The surface this nanobody covers is a group of helices and a stretch of the C-terminal tail on a response regulator transcription factor from Paraburkholderia. In the starting design, CDR1 and CDR3 lie against the helices, while CDR2 mostly follows the tail.

The target sequence is: MKGGAVDFLIKPFDEDVLMRAVDAALARAHVLRKEAQGAAALQALYQSLTPREQELLPLLASGLSNKQAAAVLGITEYTVQVHRGHVMIKMQADSFATLVKKASKLQLERSSTTTFDV

The starting nanobody is: QVQLVESGGGLVQAGGSLRLSCAASGITFRLYEMAWYRQDPGKQRALVARILGSGLTGYDDSVKGRFTISRDNAKNTVHLQMNSLKPEDTAVYYCNAKKEFGGAEYWGQGTQVTVSS

A model of the two together, with the target as the first chain:
Amino acid sequence: MKGGAVDFLIKPFDEDVLMRAVDAALARAHVLRKEAQGAAALQALYQSLTPREQELLPLLASGLSNKQAAAVLGITEYTVQVHRGHVMIKMQADSFATLVKKASKLQLERSSTTTFDV
Amino acid sequence: QVQLVESGGGLVQAGGSLRLSCAASGITFRLYEMAWYRQDPGKQRALVARILGSGLTGYDDSVKGRFTISRDNAKNTVHLQMNSLKPEDTAVYYCNAKKEFGGAEYWGQGTQVTVSS
Repeated sequence: MKGGAVDFLIKPFDEDVLMRAVDAALARAHVLRKEAQGAAALQALYQSLTPREQELLPLLASGLSNKQAAAVLGITEYTVQVHRGHVMIKMQADSFATLVKKASKLQLERSSTTTFDV
Repeated sequence: QVQLVESGGGLVQAGGSLRLSCAASGITFRLYEMAWYRQDPGKQRALVARILGSGLTGYDDSVKGRFTISRDNAKNTVHLQMNSLKPEDTAVYYCNAKKEFGGAEYWGQGTQVTVSS
């Protein structure tokens, strides 16, 4: 019956393998929790918008001009420009690119299982 | 009052085509994701195709390349062009409107599509 050297080498590696598996599982759990927290925070920013600002967000994110958005909402271009400013502030978007990213994340969190064509 | 009125269903032979239409009223149409769902007897409604207010589309894998969803925001209509129809496409098809980013959701009454072999 062979013993010490083989058993010695196997036993430390088995414990190391278990510890690495536990560490990987904890790392995966942390990532998922952070993603859920980020999604909840983004949803809260969206819910801080007035109903008009909420309607404007998808129009801005899809690239409509103030004139086009005004026509959709039945309001003036000046009013759209004011709402756009409020949306940027409340969504904590320091650029239009950031706003589009946040809007896309909100849309993906609400998507069905069907992927959109781009 | 919100209404979604489907039309264009019927009986068609395998390999044929149908065009479904849904007329929406009582909503600001551009703000709604429009979709077609279908339901087999005894099963839940399954998404077939959807289209955002922007025109961005998505399809279930079983219909890709055969079905085309489109919308006309000026007329408040959404359409499903169904080509190369198969007997397994036989179902009740429902128009759905879902406000983008959450909120209200509405359904039509459904229209029967029957594909005979």

Residues are numbered sequentially along each chain, not by an antibody scheme. Every structure and every shift in binding here comes from a computer model assessing predicted interfaces, and none is measured. Each mutant of the nanobody is compared with the baseline, the best design up to that point.

Q: What does L31F, in CDR1, do?

A: Predicted affinity decreases. Leu31 packs against the target's Glu55 and Leu59, whereas the phenylalanine mutant cannot be placed reliably on the target. The side chain is still hydrophobic, so the likely difficulty is fitting a broad, rigid ring into space that suits leucine.

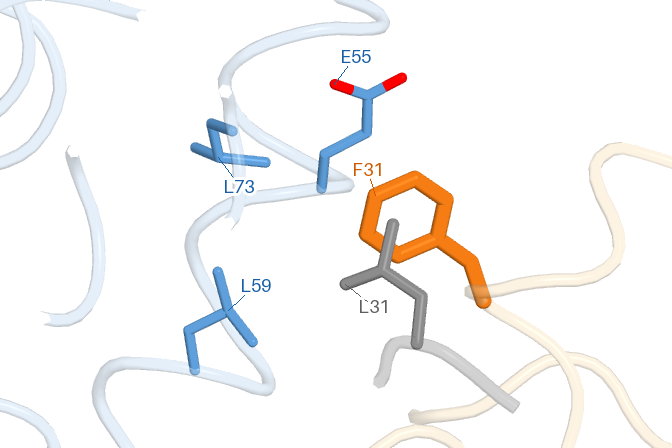
L31F beside the target's Glu55, Leu59 and Leu73, with the old side chain in gray, the new one in orange and target residues in blue. Here and below, any dashes link polar atoms that lie close in one sampled model; a bond that most other predictions lack is treated as absent in the text.

Q: How does Y59N, in CDR2, fare?

A: It is predicted to be neutral, and the baseline stands. Tyr59 only grazes Thr114 and Asp117 in the target's tail, and asparagine just brushes Thr114. The ring apparently contributes little, and the amide finds no new partner.

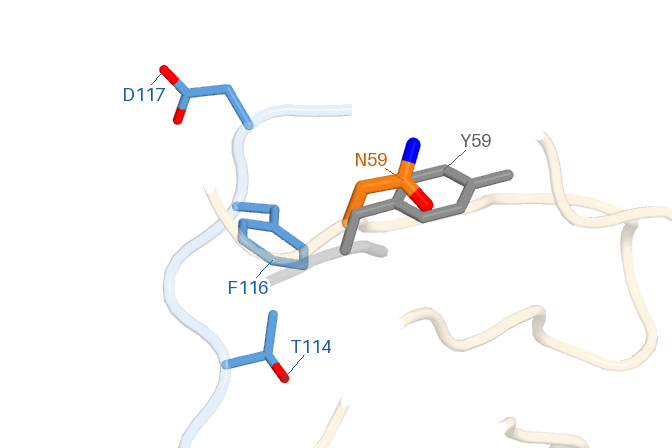
Y59N with the target's Thr114, Phe116 and Asp117.

Q: What follows from E100T, in CDR3?

A: The change is predicted to be deleterious. Glu100 has only glancing contact with the target's Tyr46, Pro58 and Gln107, yet with threonine the model settles on no dependable arrangement. Those light contacts do not explain the loss, though a short, β-branched residue might alter the loop's shape.

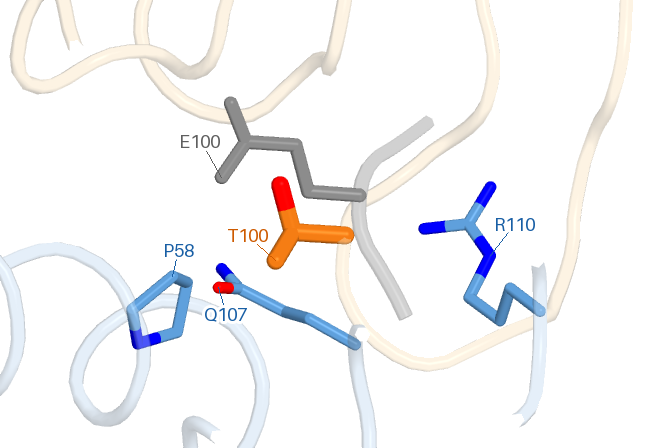
E100T near the target's Pro58, Gln107 and Arg110.

Q: What happens with R30W/K99Y, in CDR1 and CDR3?

A: Predicted affinity falls. In the baseline, Arg30 lies against the target's Leu59, Leu64 and Val72 and hydrogen-bonds to its Ser62, while Lys99 forms a salt bridge with the target's Glu55. The mutant trades both flexible, positive side chains for bulky aromatics, and its position on the target becomes uncertain. Either change could be responsible.

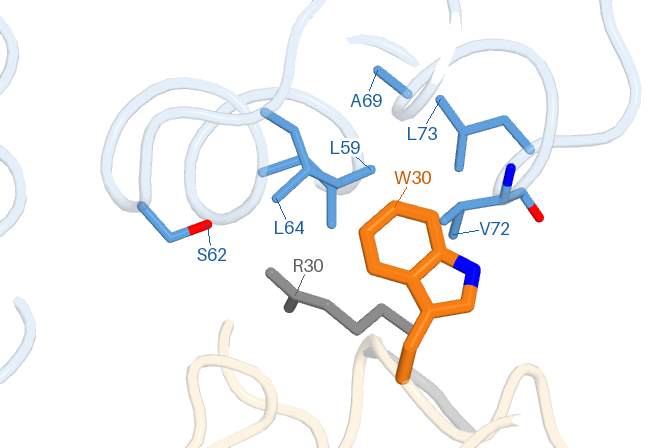
R30W, laid onto the baseline's pose, among the target's Leu59, Ser62, Leu64 and Val72.

Q: And T28Y/G102K, in the same loops?

A: This pair is predicted to be deleterious. Thr28 sits at the edge of the target's Val72, and Gly102 at the edge of its Arg110. No trustworthy complex emerges with the larger side chains. Crowding is possible, but this mutant alone cannot show at which site.

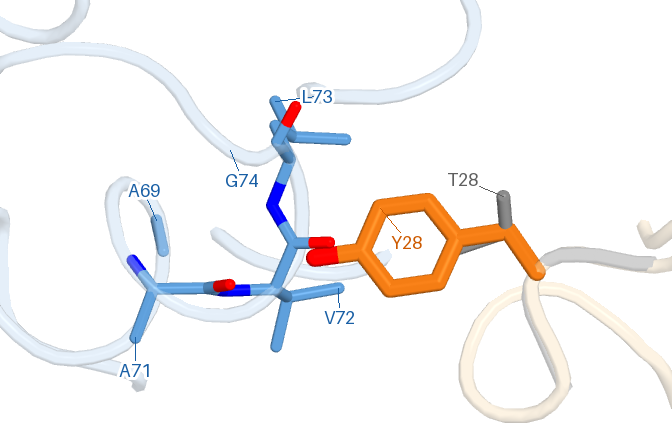
T28Y, laid onto the baseline's pose, near the target's Ala69, Val72 and Leu73.

Q: What does Y59H do in CDR2?

A: Predicted affinity increases, and Y59H is carried forward into a new baseline. Where tyrosine merely skims the tail, His59 hydrogen-bonds to the target's Asp117 through both backbone and side chain. The nanobody's Thr57 also gains a hydrogen bond to that aspartate. Since asparagine makes no such bonds, being smaller and polar seems insufficient: histidine's ring probably presents a donor at a suitable distance and angle.

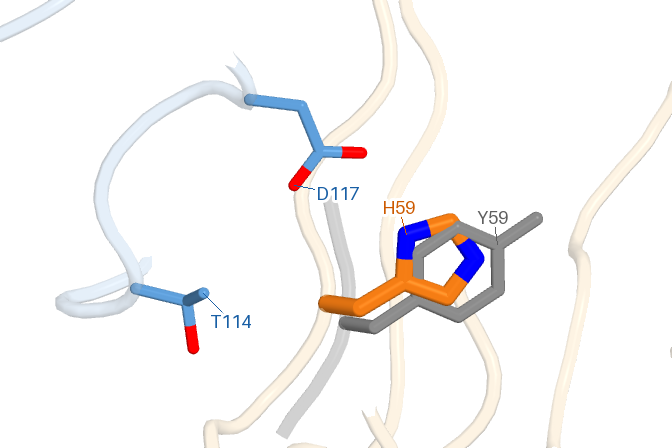
Y59H with the target's Thr114 and Asp117.

Q: How does A104Y, in CDR3, compare?

A: It lowers predicted affinity. Ala104 makes only marginal contact with the target's Arg110, and the tyrosine mutant has no well-defined place on the target. The contacts offer no clear cause, although a large ring could disturb how CDR3 folds.

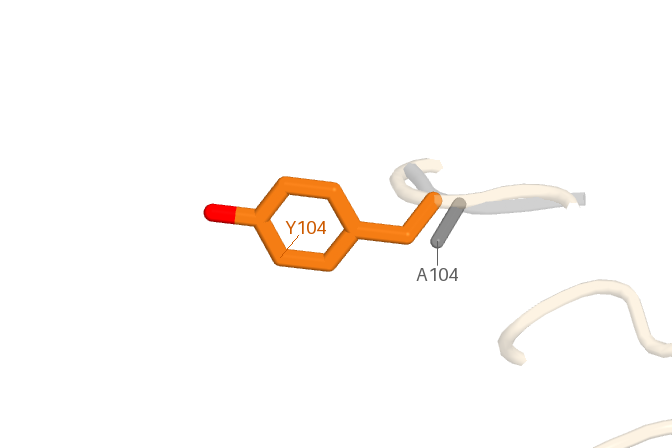
A104Y, with no target residue close enough to be drawn.

Q: What is the effect of R30I, in CDR1?

A: Predicted affinity decreases sharply. Arg30 packs on the target's Leu59 and Val72 and hydrogen-bonds to its Ser62, while the isoleucine mutant fails to dock convincingly. Arginine combines a long, partly nonpolar stem with a polar tip. Isoleucine offers neither that reach nor a side-chain donor, which may be why hydrophobicity alone does not serve.

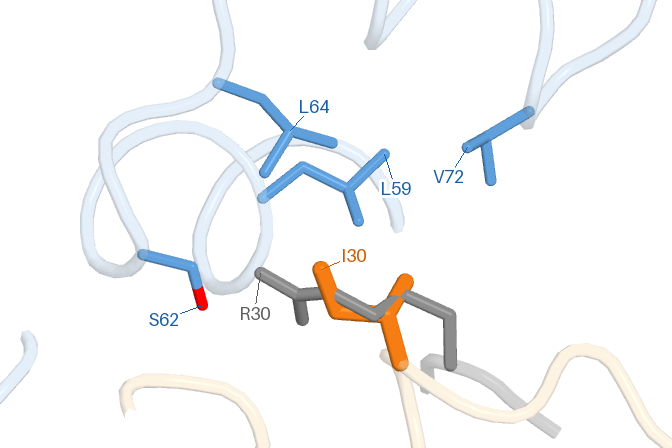
R30I beside the target's Leu59, Ser62, Leu64 and Val72.

Q: What about E100Q, in CDR3?

A: The change is predicted to be deleterious. In this baseline Glu100 rests on the target's Pro58, but the model cannot position the glutamine mutant with confidence. The shape is nearly the same, so the missing negative charge may matter in this setting, as it may with threonine. No salt bridge is seen to support that idea, however.

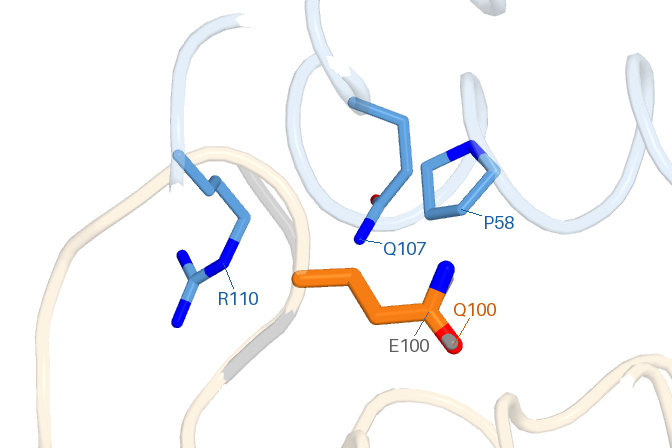
E100Q near the target's Pro58, Gln107 and Arg110.

Q: How does G58R, in CDR2, turn out?

A: Predicted affinity goes down. Gly58 lies lightly alongside the target's Thr115, Phe116 and Asp117, between the nanobody residues that hydrogen-bond to the tail. Arginine might in principle pair with the aspartate, but no reliable complex is obtained. Its bulk may keep the two chains from approaching closely.

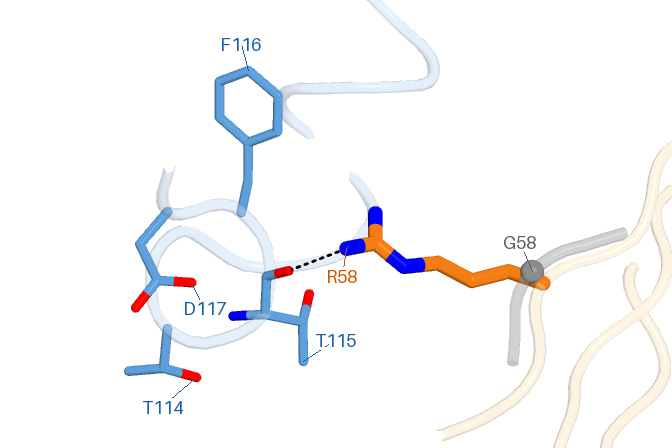
G58R alongside the target's tail from Thr114 to Asp117.

Q: What comes of E33T/L56M, in CDR1 and CDR2?

A: Together they are predicted to be deleterious. Glu33 hydrogen-bonds to the target's Gln107, which the shorter threonine hardly reaches. Met56 packs on the target's Phe116 just as Leu56 does. The lost hydrogen bond is the more visible explanation, but the changes are not tested separately.

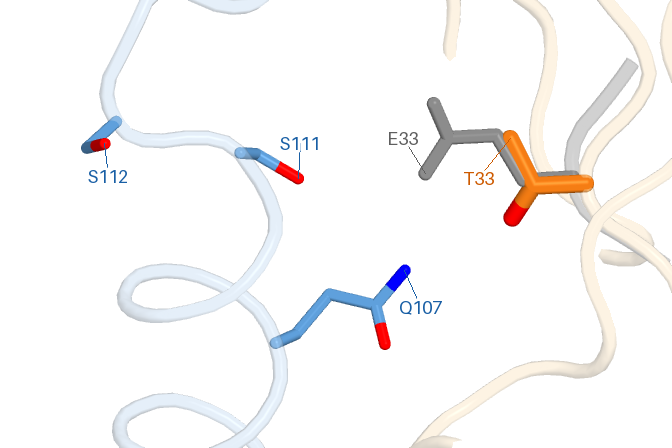
E33T near the target's Gln107, Ser111 and Ser112.

Q: What does F101Y do in CDR3?

A: Predicted affinity decreases. Phe101 nestles among the target's Tyr46, Leu57, Pro58, Ala103, Leu106 and Gln107, with a backbone hydrogen bond to Tyr46. Tyrosine loses that bond and the packing on Ala103 and Leu106, and the nanobody's Leu31 slips off the target's Leu73. The added hydroxyl probably keeps the ring from seating fully in this largely nonpolar pocket.

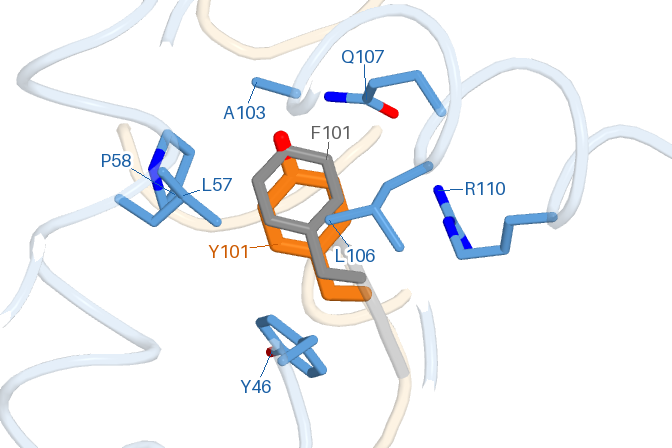
F101Y among the target's Tyr46, Leu57, Pro58, Ala103, Leu106 and Gln107.

Q: How does L52Q/S54R, in CDR2, perform?

A: The mutant is predicted to be deleterious. Locally little differs: Gln52 keeps leucine's packing on the target's Gln107 and Phe116, and Arg54, like serine, scarcely meets its Ser62. Farther away, the nanobody's Leu31 loses the target's Leu73, and its Lys98 and Lys99 lose their contacts with the target's Arg110. This suggests a subtly different fit, which cannot be assigned to either change.

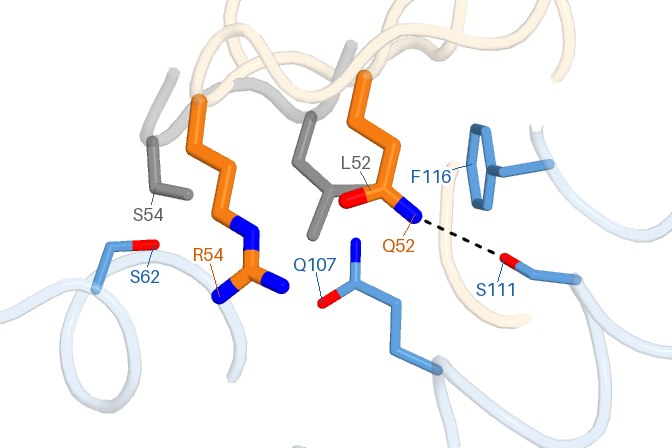
L52Q/S54R with the target's Ser62, Gln107, Ser111 and Phe116.

Q: What results from E100T/F101W, in CDR3?

A: There is a large decrease in predicted affinity. The changes replace Glu100, on the target's Pro58, and the pocket-filling Phe101, leaving the model unsure where the nanobody sits. Tryptophan may be too large for the pocket. E100T is already unfavorable in the starting design, though, so the loss cannot all be put down to the larger ring.

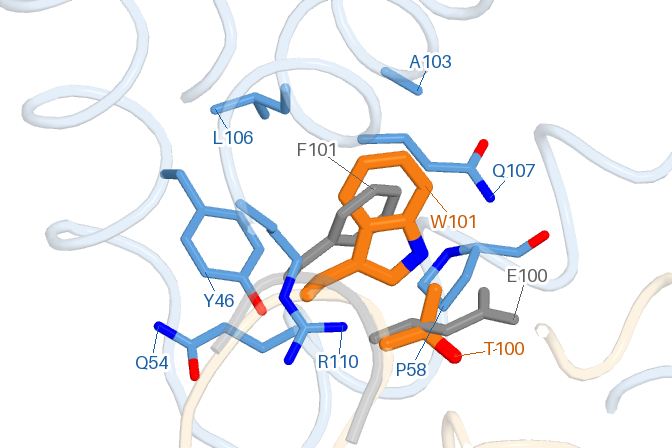
E100T/F101W near the target's Tyr46, Pro58, Leu106 and Gln107.

Q: What does G102K do by itself?

A: Predicted affinity is essentially unchanged, so the baseline stays. Glycine grazes the target's Arg110, and lysine adds only passing contact with its Gln43, Tyr46 and Gln47. There appears to be room here for a long side chain, with little to gain. That casts suspicion on T28Y in the earlier pair, although the baseline then was different.

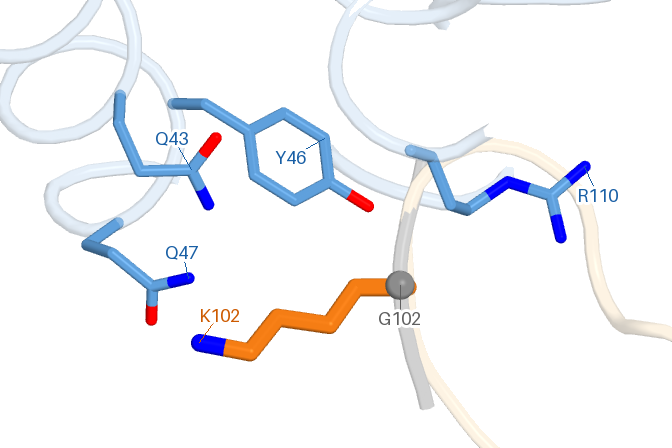
G102K near the target's Gln43, Tyr46, Gln47 and Arg110.

Q: And F101G/G102S, in the same loop?

A: This mutant is predicted to be strongly deleterious. Glycine removes the ring that fills the pocket around the target's Tyr46, Leu57 and Leu106, and no credible docking remains. Because position 102 tolerates lysine, the missing ring is the likelier cause, but serine's effect is not isolated.

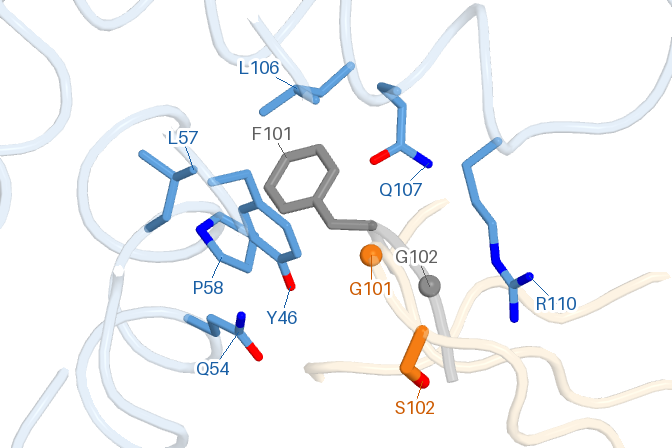
F101G/G102S, laid onto the baseline's pose, near the target's Tyr46, Leu57, Pro58 and Leu106.

Q: How does L31N, in CDR1, fare?

A: Predicted affinity drops steeply. Leu31 packs on the target's Glu55, Leu59 and Leu73, and the asparagine mutant cannot be located with any assurance. An amide of similar size is presumably costly to bury against leucines. Taken with L31F, this suggests the site wants both nonpolar character and a leucine-like shape.

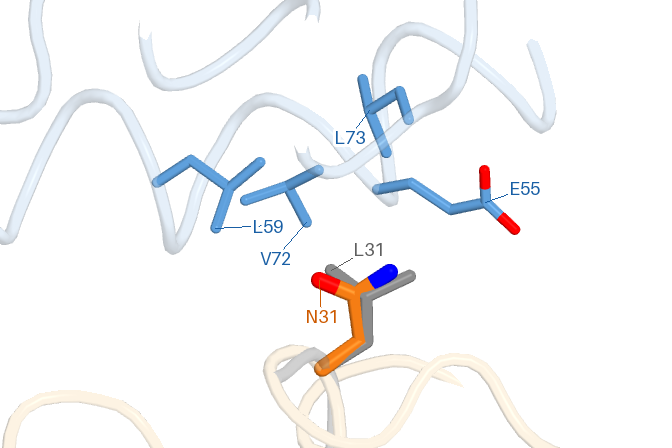
L31N, laid onto the baseline's pose, beside the target's Glu55, Leu59, Val72 and Leu73.

Q: What happens with K99T/E100Q, in CDR3?

A: The pair is predicted to be strongly beneficial, and it joins Y59H in the baseline. Lys99 had a salt bridge with the target's Glu55 and a backbone hydrogen bond to its Arg110. Thr99 instead hydrogen-bonds to the target's Tyr46 and Gln54 and packs on the latter. Gln100 keeps the contact with the target's Pro58 and adds a hydrogen bond to its Gln107.

The nanobody also shifts. Its Thr28 now hydrogen-bonds to the target's Arg52 and Glu55, while its Arg30 leaves the target's Leu59 and Ser62, and its Leu31 leaves the target's Leu73. The new polar network appears to outweigh these losses. E100Q alone lowers predicted affinity, so its effect may depend on its neighbor, perhaps because the pair removes opposite charges together. K99T is not tested alone and cannot be given sole credit.

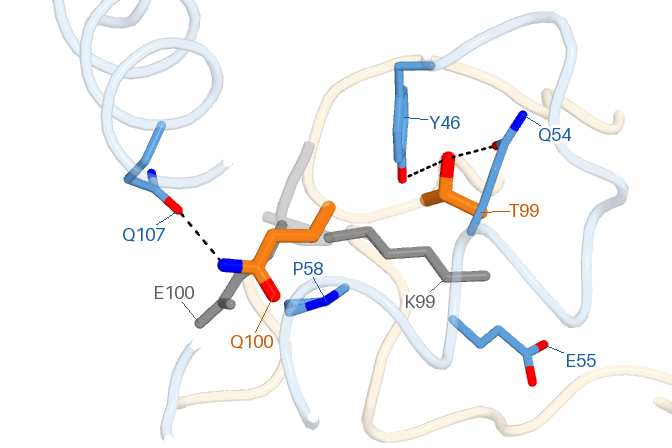
K99T/E100Q with the target's Tyr46, Gln54, Glu55, Pro58 and Gln107.

Q: What is the effect of E33T/F101L, in CDR1 and CDR3?

A: Predicted affinity decreases greatly. In the shifted baseline Glu33 forms a salt bridge with the target's Arg110, which threonine cannot replace. Leu101 retains much of phenylalanine's packing and its backbone hydrogen bond to the target's Gln43, but loses the target's Pro58. Elsewhere, the nanobody's Thr28, Arg50 and Gln100 lose contacts with the target's Leu73, Phe116 and Gln107, respectively. A new backbone hydrogen bond from its Gly102 to the target's Gln43 does not compensate. Both changes plausibly contribute.

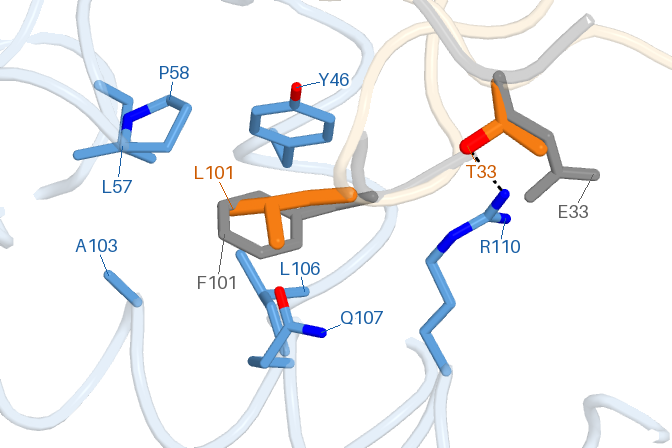
F101L, from E33T/F101L, among the target's Tyr46, Leu57, Pro58, Leu106 and Gln107.

The best design overall is Y59H/K99T/E100Q. Its predicted affinity is far above that of the start, and its modelled interface is moderately confident.

Its sequence is: QVQLVESGGGLVQAGGSLRLSCAASGITFRLYEMAWYRQDPGKQRALVARILGSGLTGHDDSVKGRFTISRDNAKNTVHLQMNSLKPEDTAVYYCNAKTQFGGAEYWGQGTQVTVSS

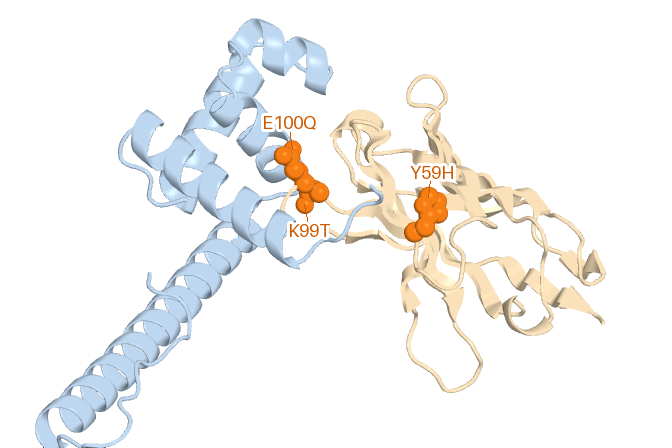
The whole final complex, with the target in pale blue, the nanobody in pale orange and the side chains that differ from the start as orange spheres.

Against this target, the predictions favor well-fitted hydrophobic side chains surrounded by hydrogen bonds. The nanobody's Phe101 fills the pocket formed by the target's Tyr46, Leu57, Pro58, Leu106 and Gln107, and its Leu31 covers the target's Glu55, Leu59 and Val72. Along the tail, the nanobody's Arg50, Leu52 and Leu56 pack on the target's Phe116, while its Thr57 and His59 hydrogen-bond to the target's Asp117.

In CDR3, the predictions favor uncharged polar residues at 99 and 100, introduced together, to reach the target's Tyr46, Gln54 and Gln107. In CDR1, they support keeping Thr28 for the target's Arg52 and Glu55, and Glu33 for its Arg110, although both are changed only in paired mutants. They also support keeping Arg30, which retains its contact with the target's Val72.

The predictions argue against an aromatic or polar residue at the nanobody's position 31, isoleucine at 30, bulky side chains at 58 or 104, and replacing Glu100 on its own. Above all, they favor leaving Phe101 in place, since every mutant that alters it has lower predicted affinity.